Substitutions in an antibody Fv modeled against a YgiT-type zinc finger protein

The starting design is an antibody Fv that sits across a loop, its flanking strands and a helix of a YgiT-type zinc finger protein from Azospirillum. All structures and binding effects described here are computational estimates, untested by experiment.

Target: MLNTDFGEPLDKLCPKCGSANLIHSVEAQAVRFPYGPGDVLMATVDVQVPVTTCGACGDAWTDARAESVREEAVLQRLAELKA

Starting design: VH: QVQLVQSGAEVKKPGSSVKVSCKASGYTSTYNPMHWVRQAPGQGLEWIGYILLSVRYAEYNQKFKDKATITADESTNTAYMELSSLRSEDTAVYYCARNDDGRNYWGQGTLVTVSS VL: DIQMTQSPSTLSASVGDRVTITCSASSSDVYTHWYQQKPGKAPKLLIYTATNLQSGVPARFSGSGSGTEFTLTISSLQPDDFATYYCHQTDDDSATFGQGTKVEVK

Backbone model:
Amino acid sequence: MLNTDFGEPLDKLCPKCGSANLIHSVEAQAVRFPYGPGDVLMATVDVQVPVTTCGACGDAWTDARAESVREEAVLQRLAELKA
Amino acid sequence: QVQLVQSGAEVKKPGSSVKVSCKASGYTSTYNPMHWVRQAPGQGLEWIGYILLSVRYAEYNQKFKDKATITADESTNTAYMELSSLRSEDTAVYYCARNDDGRNYWGQGTLVTVSS
Amino acid sequence: DIQMTQSPSTLSASVGDRVTITCSASSSDVYTHWYQQKPGKAPKLLIYTATNLQSGVPARFSGSGSGTEFTLTISSLQPDDFATYYCHQTDDDSATFGQGTKVEVK
Repeated sequence: MLNTDFGEPLDKLCPKCGSANLIHSVEAQAVRFPYGPGDVLMATVDVQVPVTTCGACGDAWTDARAESVREEAVLQRLAELKA
Repeated sequence: QVQLVQSGAEVKKPGSSVKVSCKASGYTSTYNPMHWVRQAPGQGLEWIGYILLSVRYAEYNQKFKDKATITADESTNTAYMELSSLRSEDTAVYYCARNDDGRNYWGQGTLVTVSS
Repeated sequence: DIQMTQSPSTLSASVGDRVTITCSASSSDVYTHWYQQKPGKAPKLLIYTATNLQSGVPARFSGSGSGTEFTLTISSLQPDDFATYYCHQTDDDSATFGQGTKVEVK
């Protein structure tokens, strides 16, 4: 069961071209990170993040909502690995 | 290239505390650990702990759990280590270190001298 | 915690010698790394996970071993190689440095 409630998008205008024509979607991302005292253990966590795309220029970006999703997933994965 | 720059040397009295900083500059990966290691004069290296800066998740060597507190400020890409209840045995050079993109980086070291 | 023994403590050698330093662990569940340190300088990683040469490290350095016994070898010692060498062993929860091996001029 996926949680897709990301709250309100942070940007109202495209930061590249200034258009208000913004398209919101959810995209899969794999976050890979080292952990542990020797930095030799590698983990991957799959997340679903909100992505904003400009309908005018085609630019795409994520914001603090996506960073919160990534951070929560990394922390949860670390808790699982260190249990 | 990553560069790690640490705060300057400190002279402290027993019982006080000190906070050492380590600023990473250049490209750094978001979720890579920053480690703290110390070396007392004429002695070997001791691993203290690490922090994942972006999520501020830290792990400690059991020996240092009641001595060190590792924190971070992601917005400035800076890790901090605070040492409490300083004793003469805590006199050492303290290093930060990280592995990033297959390369190993060390700060220049911070000498903390604890003397009465 | 990881119990380990690094030997020898001090090694006198000449340029051109083959140098061997060993590191033993109490458990086979460790990763072993090797560092070089010169006085007044931060350590420099040479070998990670027993056998992998760090980028920029000369090919005369090599690592070997598995289980509980690990070795750093310098095939032909150069003037720049007189330094102290540390093994560094890690598992999921801990990290321990050896006491070091000082390689000095004979």

Numbering is sequential along each chain. Binder residues are marked HC (heavy chain) or LC (light chain); unmarked residues belong to the target. Both chains surround the target loop from Gly36 to Val40, while the second HC binding loop lies along the helix from Glu71 to Lys82. Each candidate is made from the working design, the best so far.

The first candidate combines HC Tyr31 to Phe, HC Ser54 to Lys and LC Tyr31 to Phe, which may render the binder more potent at binding the target. HC Phe31 gives up a hydrogen bond to Glu67 but keeps hydrophobic contact with Val31, Phe33 and Val74 and reaches Glu71. HC Lys54 forms salt bridges with Glu67 and Glu71, where serine only grazed the latter. LC Phe31 still meets Val40 and Leu41. Charge pairing plausibly helps, although no substitution is isolated. All three enter the working design.

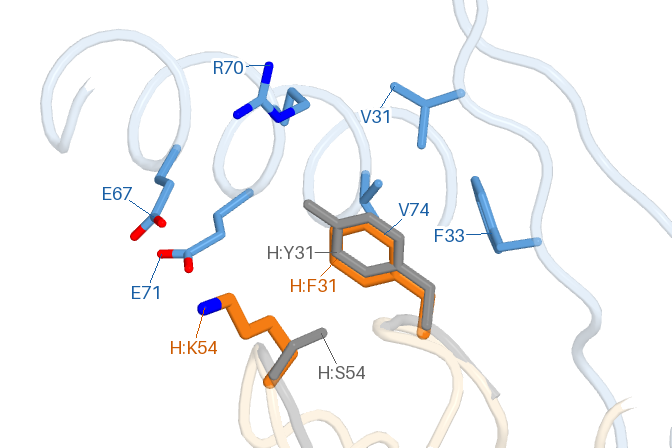
HC Tyr31 to Phe and HC Ser54 to Lys near Phe33, Glu67 and Glu71, with old side chains gray, new ones orange and target residues blue. Only one of the repeated predictions is pictured each time, with dashes for its possible hydrogen bonds; the description keeps to bonds found in a majority of the models.

HC Phe31 to Lys with HC His35 to Asp appears, in the model, to impair binding severely. No reliable pose emerges, so any explanation rests on the former contacts. Lysine would bring charge to the hydrophobic patch, and aspartate could repel Asp39, to which the histidine was hydrogen-bonded.

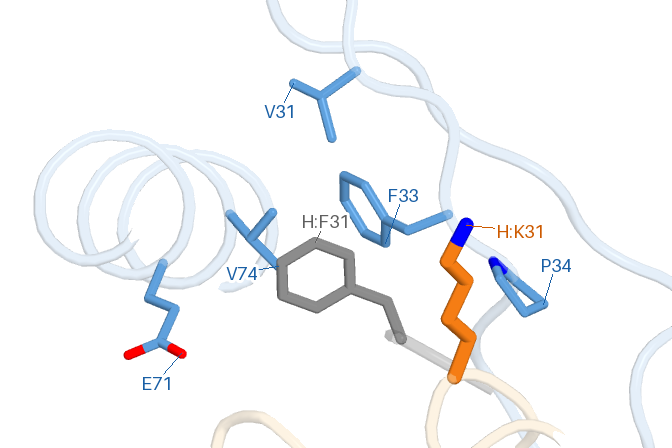
HC Phe31 to Lys beside Val31, Phe33 and Val74.

In simulations, the candidate with LC Thr90 to Asn and LC Asp93 to Pro binds far less favorably than the working design. Its placement is uncertain. The threonine lay against Pro37 and Gly38, and the aspartate paired with Lys82. Proline cannot keep that salt bridge and may also distort the binder's loop.

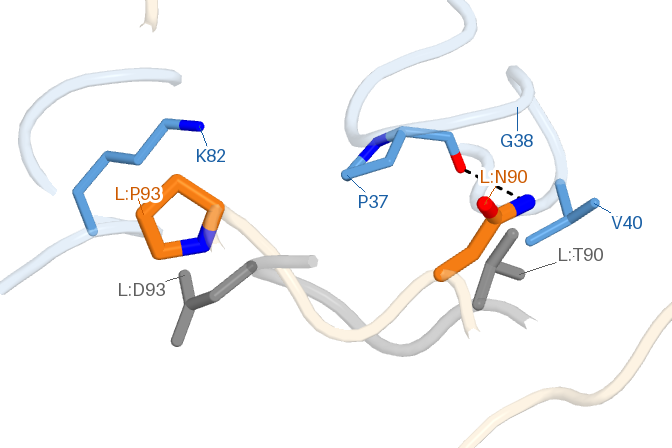
LC Thr90 to Asn and LC Asp93 to Pro near Pro37, Gly38 and Lys82.

The candidate carrying HC Pro33 to His and LC Thr90 to Trp is predicted to be a much weaker binder. It finds no dependable pose. Both original residues are compact, with HC Pro33 touching Pro34 and Asp39, so larger rings may crowd the target loop.

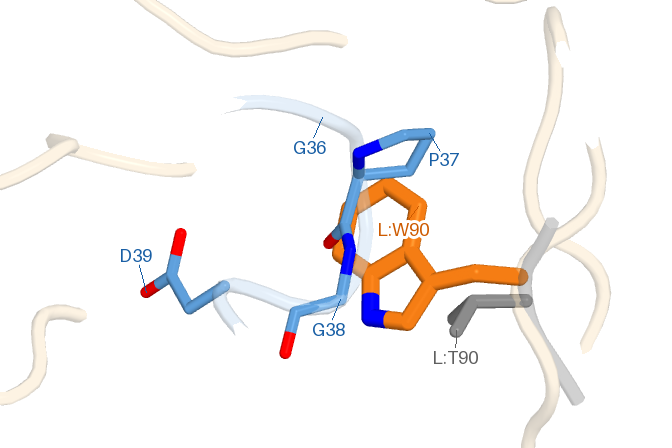
LC Thr90 to Trp, overlaid on the earlier pose beside Pro37 and Gly38.

Together, HC His35 to Tyr, LC Phe31 to Ala and LC Asp92 to Glu probably impair binding. HC Tyr35 still contacts Pro37 and Asp39, but its hydrogen bond goes to the Asp39 backbone. LC Ala31 keeps Val40 and loses Leu41, which LC Glu92 picks up while retaining a backbone hydrogen bond to Lys82. LC Thr49 also loses Val40, so thinner hydrophobic coverage may contribute.

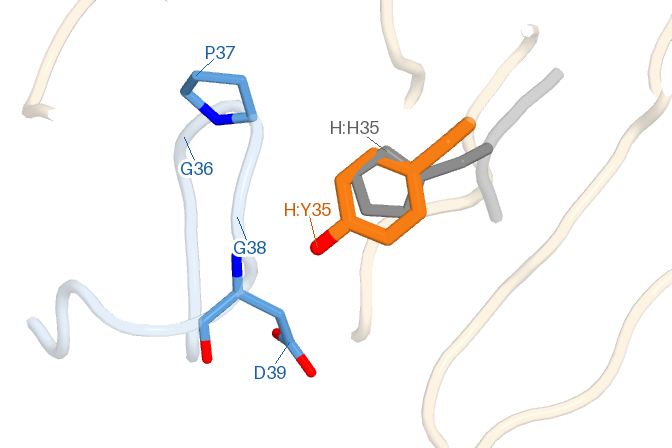
HC His35 to Tyr beside Pro37 and Asp39.

With the working design as the baseline, HC Tyr57 to Lys plus LC Thr49 to Asn sharply lowers predicted affinity. The model cannot place this candidate confidently. Tyrosine covered Leu75 and Leu78, and threonine touched Val40; both replacements are more polar and presumably suit those surfaces less well.

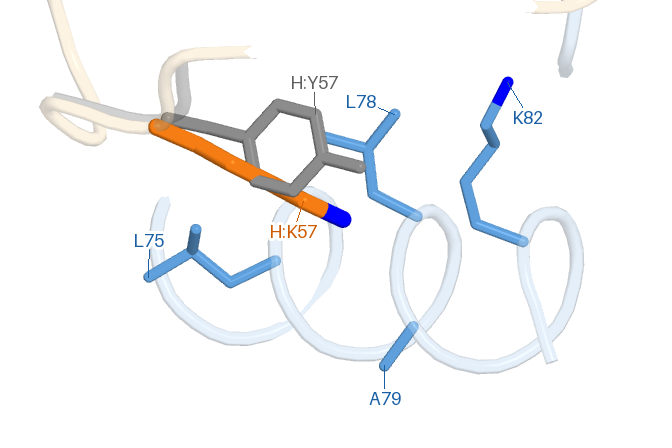
HC Tyr57 to Lys, overlaid on the earlier pose near Leu75 and Leu78.

HC Tyr50 to Asn with HC Tyr57 to Ser may leave the binder far less potent. No convincing complex results. HC Tyr50 rested on Gly36 and Pro37 and hydrogen-bonded to the Gly36 backbone. Small polar residues are unlikely to match its reach or replace the ring over the helix leucines.

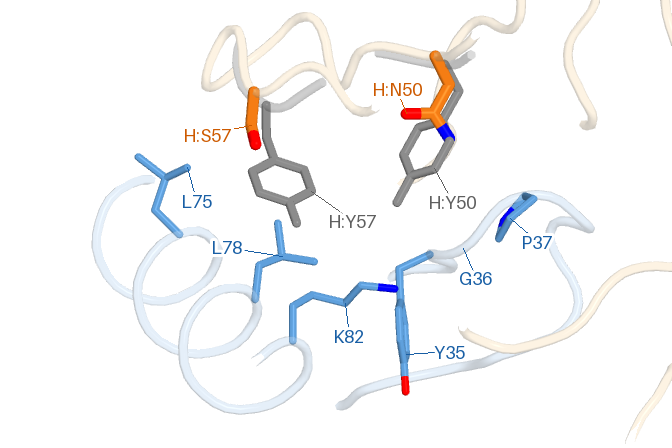
HC Tyr50 to Asn and HC Tyr57 to Ser, overlaid on the earlier pose near Gly36, Pro37, Leu75 and Leu78.

Combining HC Phe31 to Tyr, HC Pro33 to Glu and HC Lys54 to Arg appears to impair modeled binding greatly. The pose is unresolved. The starting design accommodated that tyrosine, and arginine preserves the charge facing Glu67 and Glu71, so suspicion falls on placing glutamate near the like-charged Asp39.

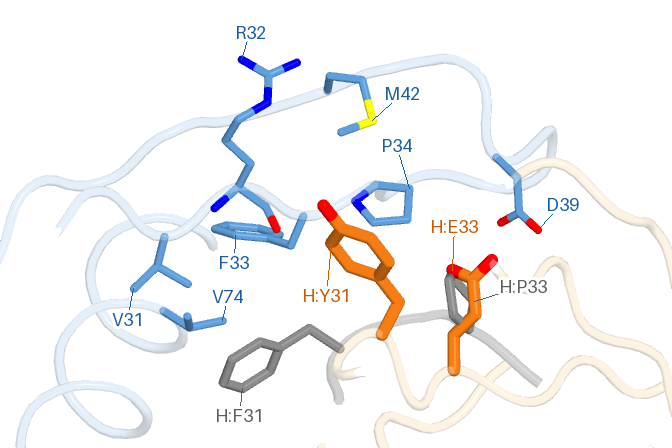
HC Phe31 to Tyr and HC Pro33 to Glu, overlaid on the earlier pose near Phe33, Pro34 and Asp39.

In simulations, HC Asn32 to Asp with HC Pro33 to Arg gives much less favorable binding. Both original residues touched Pro34, and their replacements have no trustworthy placement. Although arginine could complement Asp39, every candidate replacing HC Pro33 fares badly, suggesting that its size or rigidity matters.

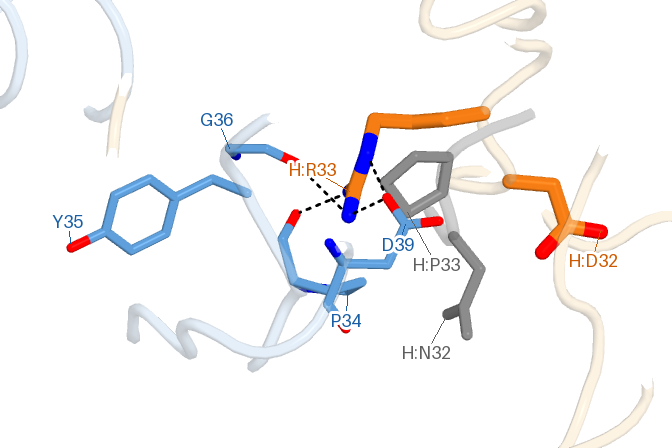
HC Asn32 to Asp and HC Pro33 to Arg near Pro34 and Asp39.

The candidate with HC Phe31 to Arg and LC Asp91 to Ser, set against the working design, is a far weaker binder by prediction. It lacks a credible pose. The aspartate only brushed Pro37, making the loss of the ring against Val31, Phe33 and Val74 the likelier cause.

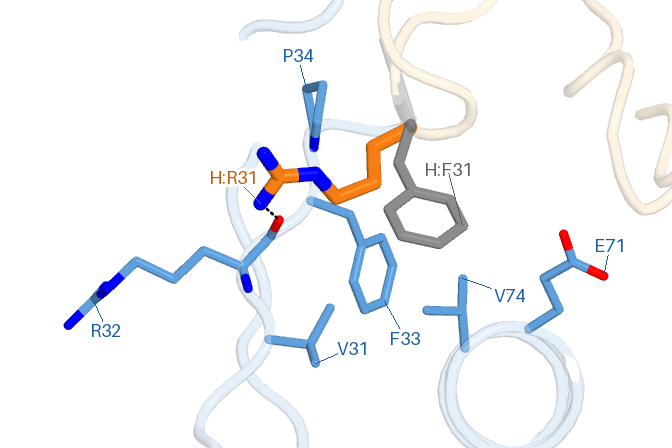
HC Phe31 to Arg beside Val31, Phe33 and Val74.

HC Leu52 to Tyr with LC Asp92 to Glu is expected to improve binding greatly. Tyrosine retains leucine's contact with Leu78 and adds a hydrogen bond to the Pro34 backbone, linking helix and strand. LC Glu92 only skims the target, and the backbone bond to Lys82 disappears. Elsewhere, LC His33 gains Val40 and LC Ala95 gains Pro37, while HC Pro33 loses Pro34 and HC Lys54 loses Glu67. The tyrosine is the more plausible source of the gain, but is not tested alone. Both substitutions join the working design.

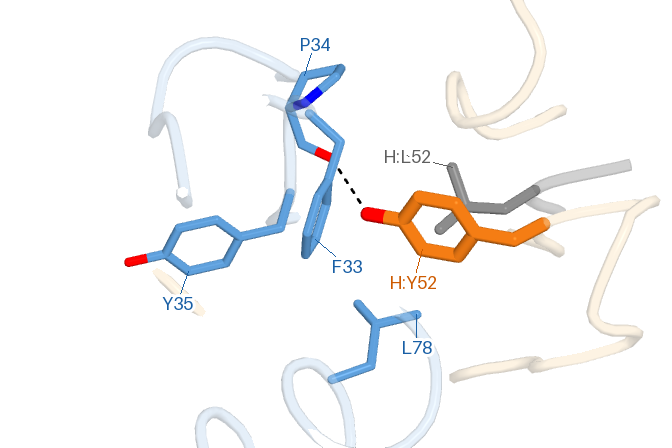
HC Leu52 to Tyr beside Pro34 and Leu78.

Relative to this new baseline, HC Tyr50 to Gln, HC Tyr52 to Trp and HC Val55 to Ile markedly lower computed affinity. No pose is well supported. Removing both tyrosines puts the backbone bonds to Gly36 and Pro34 at risk, whereas enlarging the valine against Glu71 and Leu75 seems milder.

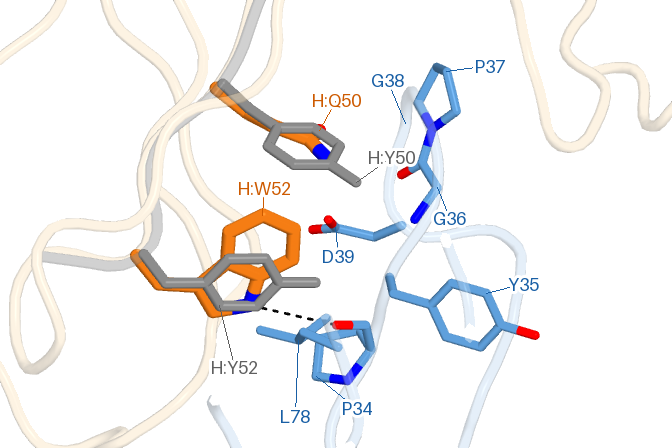
HC Tyr50 to Gln and HC Tyr52 to Trp near Pro34, Gly36 and Leu78.

HC Phe31 to Trp with HC Tyr52 to Ser may render the binder much less potent. Tryptophan keeps all the phenylalanine's partners, which now include Arg70. Serine makes no lasting contact, abandoning Pro34 and Leu78, and HC Asn32 also leaves Pro34. These losses apparently outweigh a restored salt bridge between HC Lys54 and Glu67.

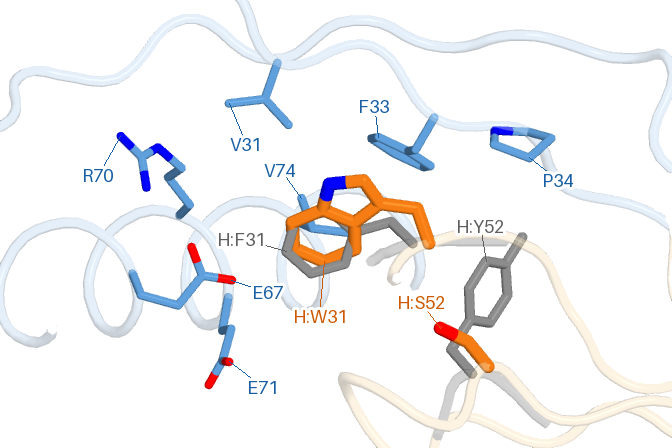
HC Phe31 to Trp and HC Tyr52 to Ser near Phe33, Pro34 and Val74.

HC Phe31 to Tyr with LC Thr90 to Leu appears to impair binding in the model. Tyrosine keeps the hydrophobic patch but loses Arg70 and Glu71; leucine keeps Pro37 but loses Gly38. HC His35 and HC Trp47 separate from Pro37, and HC Tyr50 loses its bond to Gly36. Although LC Phe31 gains Pro37 and HC Lys54 regains Glu67, the bulkier leucine may be unseating the target loop.

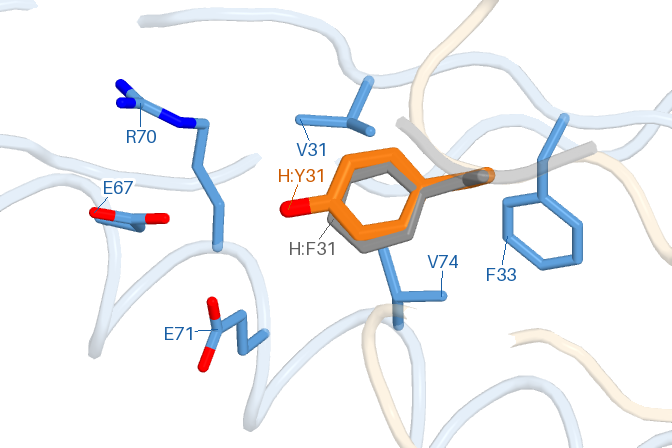
HC Phe31 to Tyr near Val31, Phe33, Arg70 and Glu71.

In simulations, the candidate with HC Tyr52 to Trp, HC Tyr57 to Ile and LC Asp91 to Glu binds far less favorably. Tryptophan preserves the Pro34 bond and Leu78 contact and adds Tyr35, isoleucine still meets both leucines, and glutamate remains peripheral. LC Glu92 gains Leu41, while HC Asn99 loses its packing against Asp39. These modest differences do not explain so large a decline.

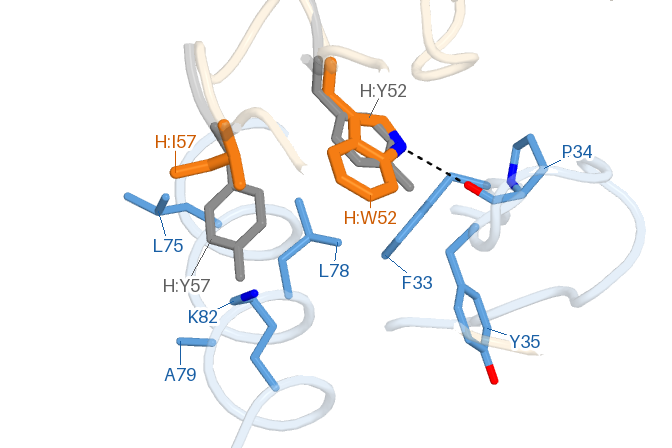
HC Tyr52 to Trp and HC Tyr57 to Ile near Pro34, Tyr35, Leu75 and Leu78.

The best design overall therefore carries HC Phe31, HC Tyr52, HC Lys54, LC Phe31 and LC Glu92. It is predicted to bind far better than the start, with moderate confidence in its interface.

Final design: VH: QVQLVQSGAEVKKPGSSVKVSCKASGYTSTFNPMHWVRQAPGQGLEWIGYIYLKVRYAEYNQKFKDKATITADESTNTAYMELSSLRSEDTAVYYCARNDDGRNYWGQGTLVTVSS VL: DIQMTQSPSTLSASVGDRVTITCSASSSDVFTHWYQQKPGKAPKLLIYTATNLQSGVPARFSGSGSGTEFTLTISSLQPDDFATYYCHQTDEDSATFGQGTKVEVK

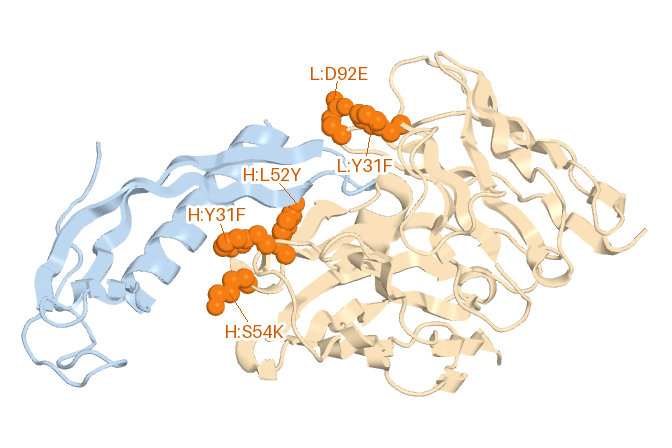
The final complex, with the target pale blue, the binder pale orange and side chains differing from the start as orange spheres.

The predictions favor aromatic residues over the target's hydrophobic surfaces: HC Phe31 on Val31, Phe33 and Val74, HC Tyr57 on Leu75 and Leu78, and LC Phe31 on Val40 and Leu41. HC Tyr50 and HC Tyr52 pair such packing with hydrogen bonds to exposed backbone. Around the target loop, the models prefer compact HC Pro33 and LC Thr90, with HC His35 and HC Asn99 hydrogen-bonding to Asp39. Along the helix, HC Lys54 and HC Glu59 complement Glu71 and Lys82. Because substitutions were tested in groups, individual preferences remain inferences, but the predictions argue against charge on the hydrophobic patches, acids near Asp39, added bulk against the loop and replacement of the contacting tyrosines.